# Swapping side chains on a minibinder for a NUDIX hydrolase

A phenylalanine, next to a tryptophan in a helix, is the landmark of this site on a bacterial NUDIX family NTP pyrophosphohydrolase. The site also includes several lysines and a group of isoleucines on strands. The binder is a 91-residue minibinder. All structures here are predicted, and every change in binding is computed from them rather than measured.

Target sequence: MAKKSAGILLFRKNGGQLSVLLVHPGGPFWKNKDAGAWSVPKGEIMEDEDPLERARTEFSEETGQEITGNYIPLAAVTQKGGKKVYCWAVEGNLEASKLSSNTIQIQWPPRSGKMMEIPEVDRWEWFSPEEARIKINPAQVAFIDELEELMNKS

Starting binder: QKRVFEVGFDKEEFGEELSDESYFEVFMLLFEVIENGKADEELQDLVIEYDLSLRELYAILYVIGEFLEKYDTYEEVLKEIKEFREEFKRR

Predicted starting complex, target first:
């Protein structure tokens, strides 16, 4: 019964410096929240889906791009309430000019009856591991830590 | 059905979700923060802790808005939410 989601931690190394791609949720609820609000691109795993294929689909929907490469599974994290988040790391890059996000319809403000369309992701940024730990959902910091350990061992 | 899904609300789907204790917990916490007029940061921190998706978040906010519009008091809304949840728990 606990929900599950799957996401992708896209990373790159420029001159030996590791950085990771995080995304910021769209819409007015999140407009003034930065630290802790960012996450890996991810989405809910539907019945009978391969978790990695879900992660890749959500990444494409939330960035407009696909990444080919070796997908490295990371240890799943558990959010409050028991939700599990699965994640794969992959090395790659994004074309800034092609960044785009799917949209959803919401009522805003609450109790207004007014409808608006918002993007699921309103910002995409590359962060150093140190910056990413500040920006990312605290439970997902473990993904950053594991990736950095893997890169130091290689 | 389609109009409800586009705003992230389906009564049967929401009732099934609300029967889950963790989902009910976060729904009621968000409701209380909104009703008490507490700082937006407290609300945001709760959503982050539970890692609610955008669809879940805005669906919950939509439903809270519908209950607050339909009923005159918080006590009435609380009663109706609990009765609605009990209906689905018996299924």

Each design is made from, and compared with, the parent sequence, meaning the best binder so far.

## Design 1: Q44M/Y58E

With Q44M/Y58E, interaction with the target is predicted to be disfavoured. In the parent, binder Gln44 (helix 3) and Tyr58 (helix 4) each rest against target Phe29 and hydrogen-bond to its backbone. Of its old target partners, Met44 keeps only Lys33. Glu58 bonds to the backbone of target Gln107 but gives up Phe29, Trp108 and Ile118, and the binder shifts. Losing both grips on Phe29 probably explains the drop, though the swaps cannot be separated.

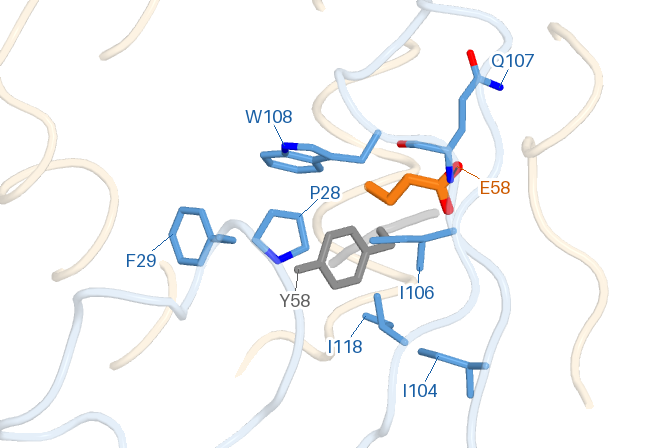
Y58E, with the old side chain gray, the new one orange, and target residues including Phe29, Ile106, Gln107 and Trp108 blue. Only one of the repeated predictions is pictured each time, with dashes for its possible hydrogen bonds; some don't hold up in repeat predictions, and the text doesn't count them.

## Design 2: L43M/R55H

With L43M/R55H introduced, predicted affinity holds steady. In binder helix 3, Met43 only grazes target Phe29, where leucine sat against the ring. In helix 4, His55 stays on target Ile104 but lacks arginine's salt bridge to Glu120, so that bridge appears dispensable.

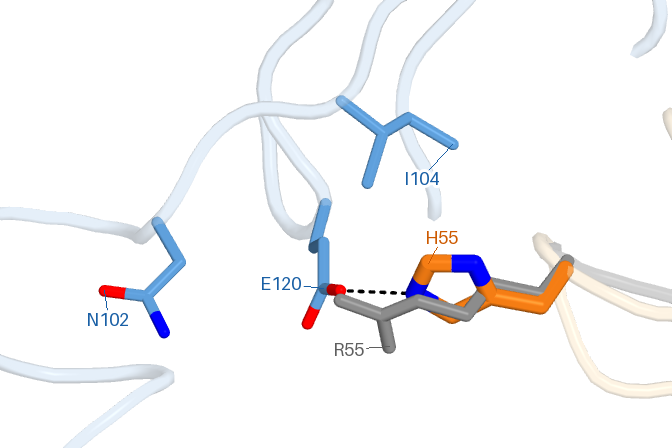
R55H with target Asn102, Ile104 and Glu120.

## Design 3: E17L/L54K/E56D

Against the parent sequence, the modelled hold of E17L/L54K/E56D is neither firmer nor looser. Binder Glu17 (helix 1) and Glu56 (helix 4) both lose salt bridges to target Lys3, and Asp56 lies near the like-charged target Glu44. Binder Lys54 keeps leucine's contacts and adds a hydrogen bond to the backbone of target Glu120. Either the changes offset each other or the Lys3 bridges contribute little.

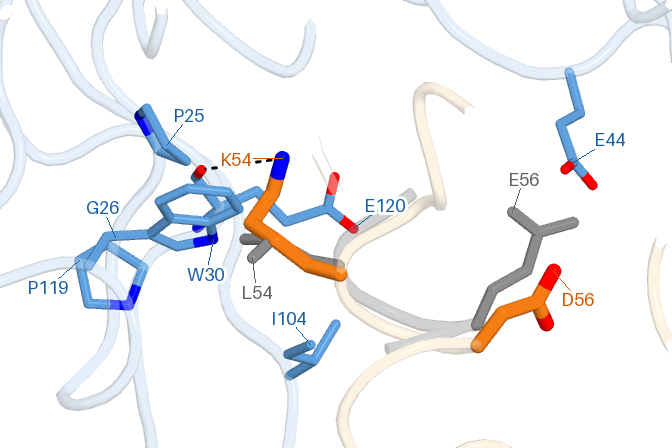
L54K and E56D with target Pro25, Glu44, Ile104 and Glu120.

## Design 4: Q44Y/V47Y

The call for Q44Y/V47Y is that predicted binding is sharply down. Binder Tyr44 retains glutamine's contacts. One turn along helix 3, Val47 touches both target Phe29 and Trp30, whereas Tyr47 reaches only Trp30. The bridge from binder Asp45 to target Lys33 also goes. Two large rings may fit poorly here, although the contact changes look modest for so large a fall.

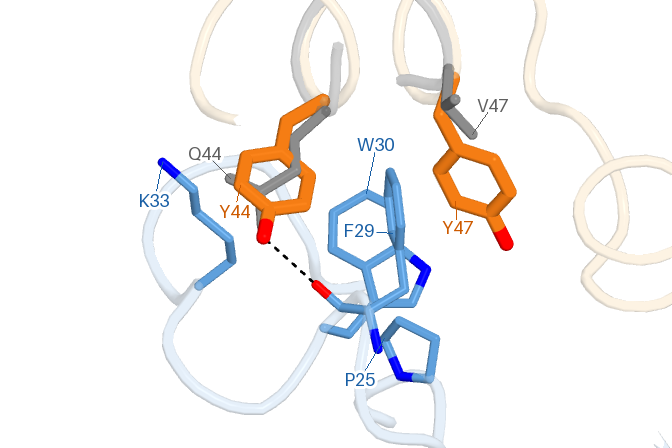
Q44Y and V47Y with target Pro25, Phe29, Trp30 and Lys33.

## Design 5: E6D/I48M

The computed effect of E6D/I48M on binding is neutral. Binder loop position 6 has no lasting target contact with either acid. In helix 3, Met48 preserves isoleucine's contacts with target Trp30, Gly36 and Asn137 and also reaches Lys33, suggesting that a flexible hydrophobic chain serves about as well as a branched one.

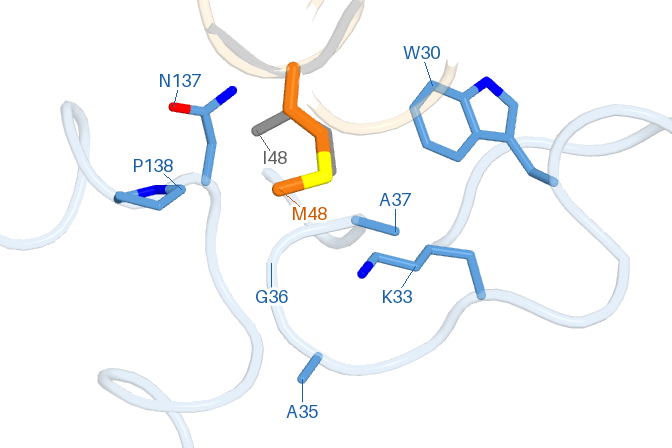
I48M with target Trp30, Lys33, Gly36 and Asn137.

## Design 6: L43F/E56R/L57F

Under L43F/E56R/L57F, interaction with the target is expected to be essentially unaffected. Binder Phe43 comes away from target Phe29, while Phe57 in helix 4 lies against target Phe29 and Trp30 as leucine did. Reversing the charge at binder position 56 trades a bridge with target Lys3 for one with Glu44. With both charges nearby, this spot seems to accept either sign.

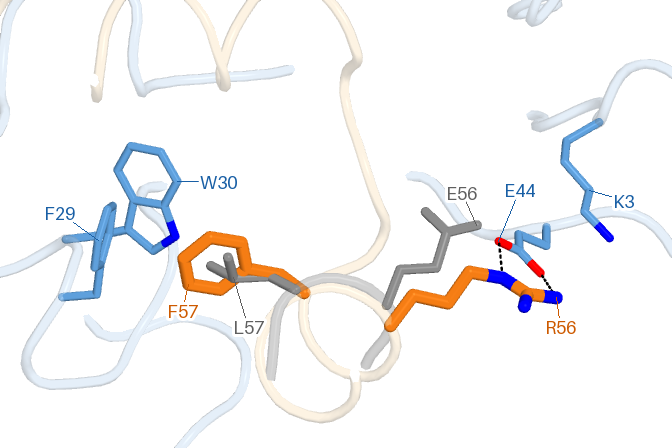
E56R and L57F with target Lys3, Phe29, Trp30 and Glu44.

## Design 7: L43K/E49Q/E69L

With L43K/E49Q/E69L, predicted affinity falls steeply, and the binder can no longer be placed reliably. In the parent, binder Glu49 in helix 3 pairs with target Lys80 through both charge and backbone, Leu43 meets target Phe29, and Glu69 in helix 4 only brushes target Arg111. Removing the acid or putting a charge beside the ring could each hurt, but without a trustworthy structure the cause stays open.

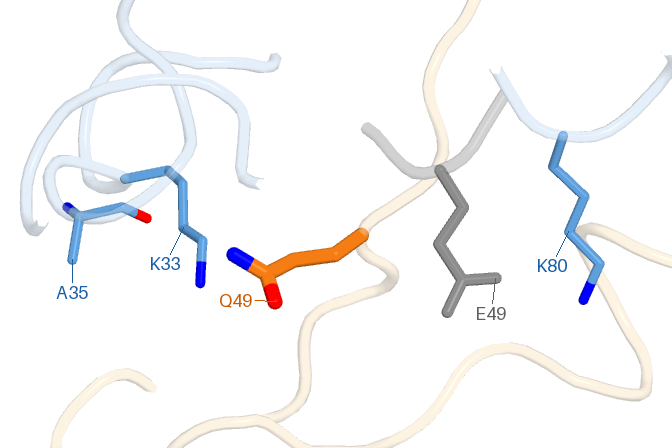
E49Q, laid onto the parent's pose, with target Lys33, Ala35 and Lys80.

## Design 8: L54F/R55Y/Y58L

The modelled hold of L54F/R55Y/Y58L is looser than the parent's. All three swaps lie in binder helix 4. Phe54 exchanges target Pro25 and Glu120 for Ile118, and Tyr55 replaces the salt bridge to target Glu120 with a hydrogen bond. Leu58 touches only target Ile106. Plausibly leucine cannot span the distance from target Phe29 to Trp108 as tyrosine does, though the other swaps may contribute.

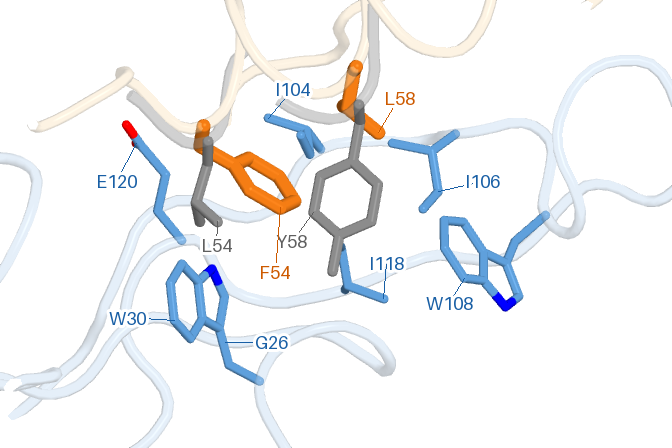
Y58L and L54F with target Ile104, Ile106, Trp108 and Ile118.

## Design 9: V7A/S22V

For V7A/S22V, computed binding is flat. Shortening binder loop residue Val7 removes its contact with target Met115. In helix 2, Val22 leans on target Gly81, where serine made a hydrogen bond to the backbone. Neither original interaction seems essential.

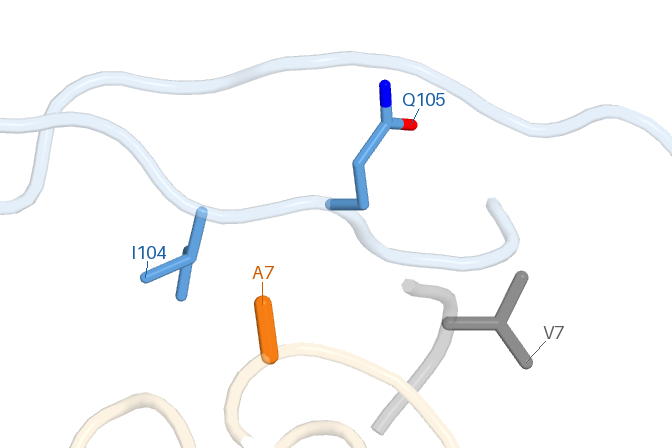
V7A, with the old binder laid onto the new pose, beside target Ile104 and Gln105.

## Design 10: D51N/L57A

The predicted effect of D51N/L57A is a reduction in binding. Binder Asp51, in the loop between helices 3 and 4, forms salt bridges with target Lys42 and Lys83. Neutral Asn51 can offer hydrogen bonds, to target Lys42 and Gln79, but no charge. Binder Ala57 is too short to reach target Phe29 and Trp30. Either loss could account for the result.

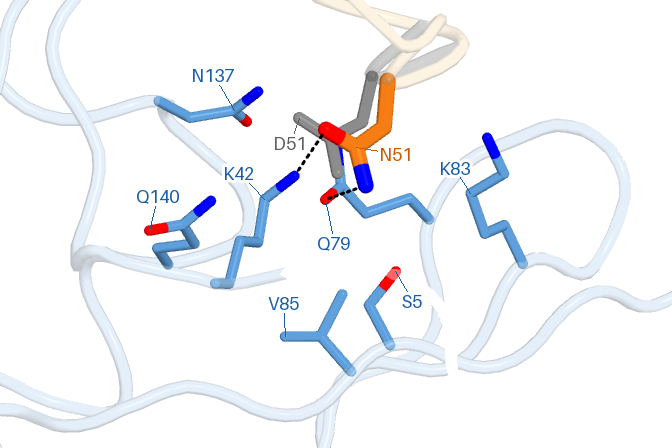
D51N with target Lys42, Gln79 and Lys83.

## Design 11: E6K/Y23R

With E6K/Y23R, the modelled interaction is about unchanged. Binder loop residue Lys6 picks up target Met115 as its neighbour Val7 lets go. Position 23 in helix 2 only skims target Lys3, whether tyrosine or arginine. Both positions look peripheral.

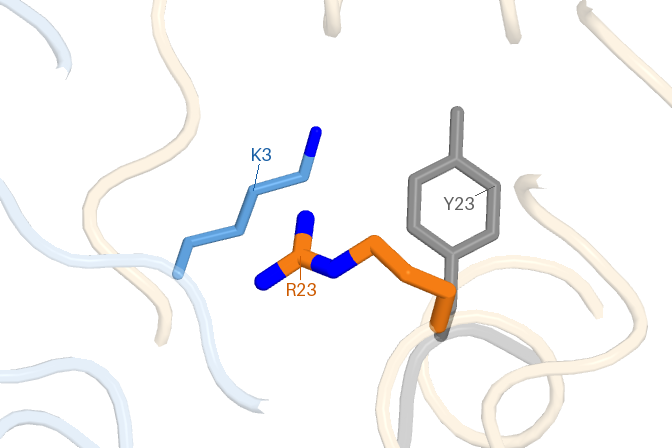
Y23R with target Lys3.

## Design 12: V47T/D51M/L57F

Once V47T/D51M/L57F is introduced, predicted affinity drops heavily and no dependable pose emerges. Binder Thr47 puts a hydroxyl where valine met target Phe29 and Trp30, and Met51 has no charge for target Lys42 and Lys83. Since L57F is tolerated in design 6, the other two swaps are likelier causes, but neither is tested alone.

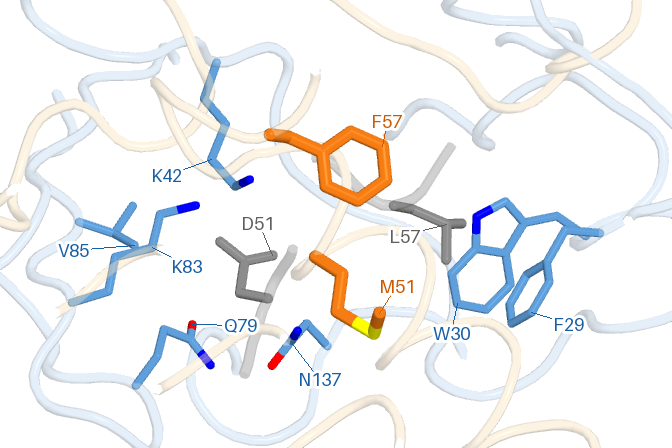
D51M and L57F, laid onto the parent's pose, with target Phe29, Trp30, Lys42 and Lys83.

## Design 13: I48P/E56R

The computed hold of I48P/E56R is far looser than the parent's. Binder Pro48 keeps isoleucine's partners, but earlier in helix 3, Leu43 leaves target Phe29 and Gln44 loses its hydrogen bond to that residue. Binder Arg56 finds no stable partner. E56R is tolerated in design 6, so proline may be distorting the helix, although the pair is not separated here.

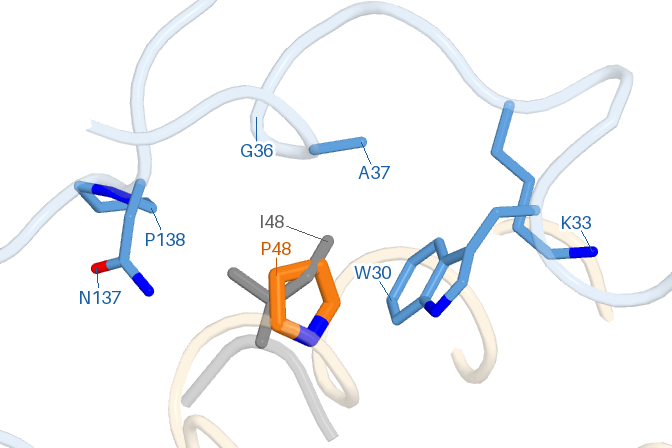
I48P with target Trp30, Gly36, Asn137 and Pro138.

## Design 14: V7P/L54V

The call for V7P/L54V is that predicted binding is up. Binder Pro7 drops the loop's contact with target Met115. In helix 4, the smaller Val54 keeps target Pro25 and Glu120 but releases Ile104. Meanwhile binder Arg55 settles against target Glu120, and binder Tyr23 against target Lys3. A stiffer loop or a better seated helix might help, but the contacts give no clear explanation. Both swaps are carried forward in the new parent sequence.

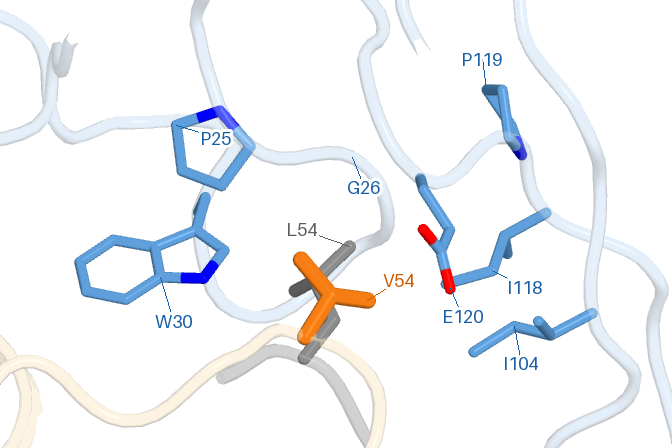
L54V with target Pro25, Ile104 and Glu120.

## Design 15: Y50W/D51Y/L68Y

The expected effect of Y50W/D51Y/L68Y is a large reduction in binding, with no credible placement of the binder. In the parent, binder Tyr50 ends helix 3 against target Lys80 and Gly81, and Asp51 pairs with target Lys42 and Lys83. Binder Leu68 lies far along helix 4, where it meets target Arg111 in the starting complex. Lost charge at position 51 would fit designs 10 and 12, though added bulk at any of the three could matter.

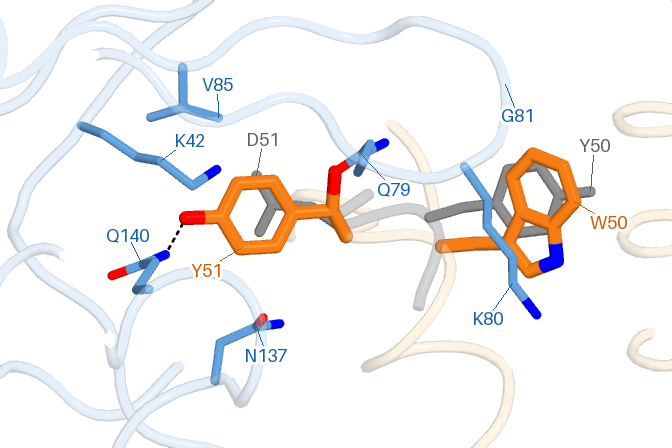
D51Y and Y50W, laid onto the parent's pose, with target Lys42, Gln79, Lys80 and Gly81.

## Design 16: E17N/G65S/E66Y

Under E17N/G65S/E66Y, interaction with the target is predicted to be favoured. Binder Glu17 bridges to target Lys3 but also sits near target Glu44, whereas Asn17 hydrogen-bonds to Lys3 without that repulsion. In helix 4, Ser65 nestles against target Pro110 and Arg111, where glycine made little contact, and Tyr66 has no consistent partner. Charge relief and added packing are both plausible contributors. All three swaps join the parent sequence.

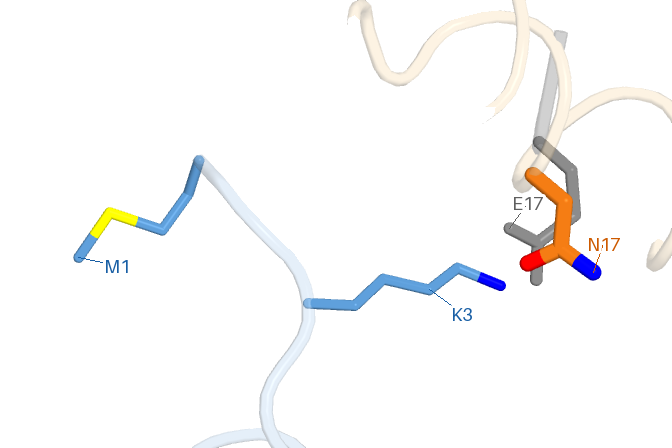
E17N with target Met1 and Lys3.

## Design 17: Y23Q/L43F/Y58F

With Y23Q/L43F/Y58F, computed affinity falls sharply. Binder Gln23 touches target Lys3, and Phe43 stays on target Phe29. Binder Phe58 keeps much of tyrosine's packing but cannot make the parent's hydrogen bonds to the backbones of target Gly26 and Phe29. Binder Asn17, Val54 and Leu61 also lose contacts. Earlier designs tolerate L43F and a swap at position 23, which points toward the missing hydroxyl without isolating it.

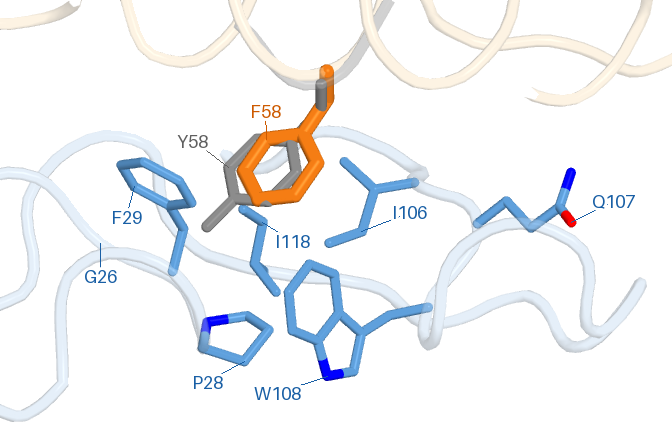
Y58F with target Gly26, Pro28, Phe29, Ile106 and Trp108.

## Design 18: E6G/E21P/D45Q

The modelled hold of E6G/E21P/D45Q is about level with the parent's. Binder positions 6 (loop) and 21 (helix 2) have little or no target contact before or after. In helix 3, Gln45 loses the salt bridge to target Lys33, but binder Asp40 takes it over, perhaps compensating. Binder Gln44 also lets go of target Phe29, and Asn17 loses its bond to target Lys3, at no evident net cost.

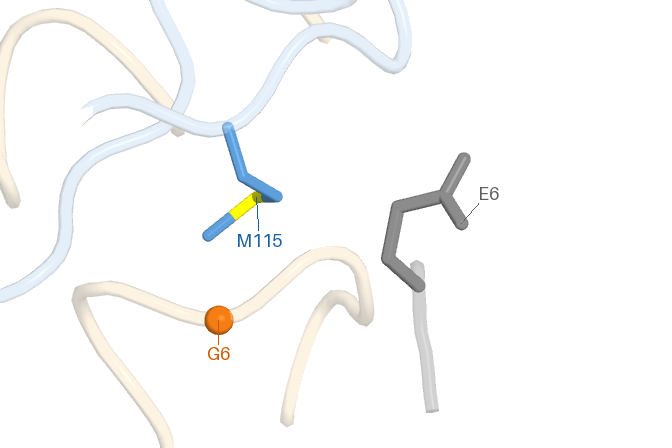
E6G, with the old binder laid onto the new pose, beside target Met115.

## The resulting binder

The best design is design 16, which carries V7P/E17N/L54V/G65S/E66Y. It is predicted to bind better than the starting binder, and its interface is modelled with confidence.

Final sequence: QKRVFEPGFDKEEFGENLSDESYFEVFMLLFEVIENGKADEELQDLVIEYDLSVRELYAILYVISYFLEKYDTYEEVLKEIKEFREEFKRR

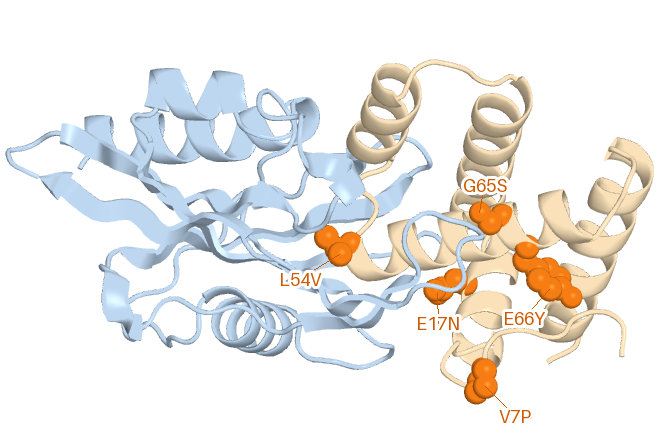
The whole final complex, with the target pale blue, the binder pale orange and the side chains that differ from the start as orange spheres.

## What this target wants

The predictions favour a binder that covers target Phe29 and Trp30 with hydrophobic side chains: a compact valine at binder position 47, isoleucine or methionine at 48, and leucine or phenylalanine at 57. They favour tyrosine at 58, whose ring reaches target Ile106, Trp108 and Ile118 while its hydroxyl bonds to the target backbone. They also favour acids at binder positions 49 and 51, facing target Lys80, Lys42 and Lys83. Because swaps always come in groups, these assignments are inferences.

The predicted gains come from Pro7 with Val54, and from Asn17 with Ser65 and Tyr66, all on the binder and all leaving that core intact. Binder positions 6, 22, 45, 55 and 56 each accept a change in at least one design. Predicted binding suffers in designs that replace binder Tyr58, remove the charge at 49 or 51, put tyrosines at 44 and 47, or bring proline into position 48, so those are the changes to avoid.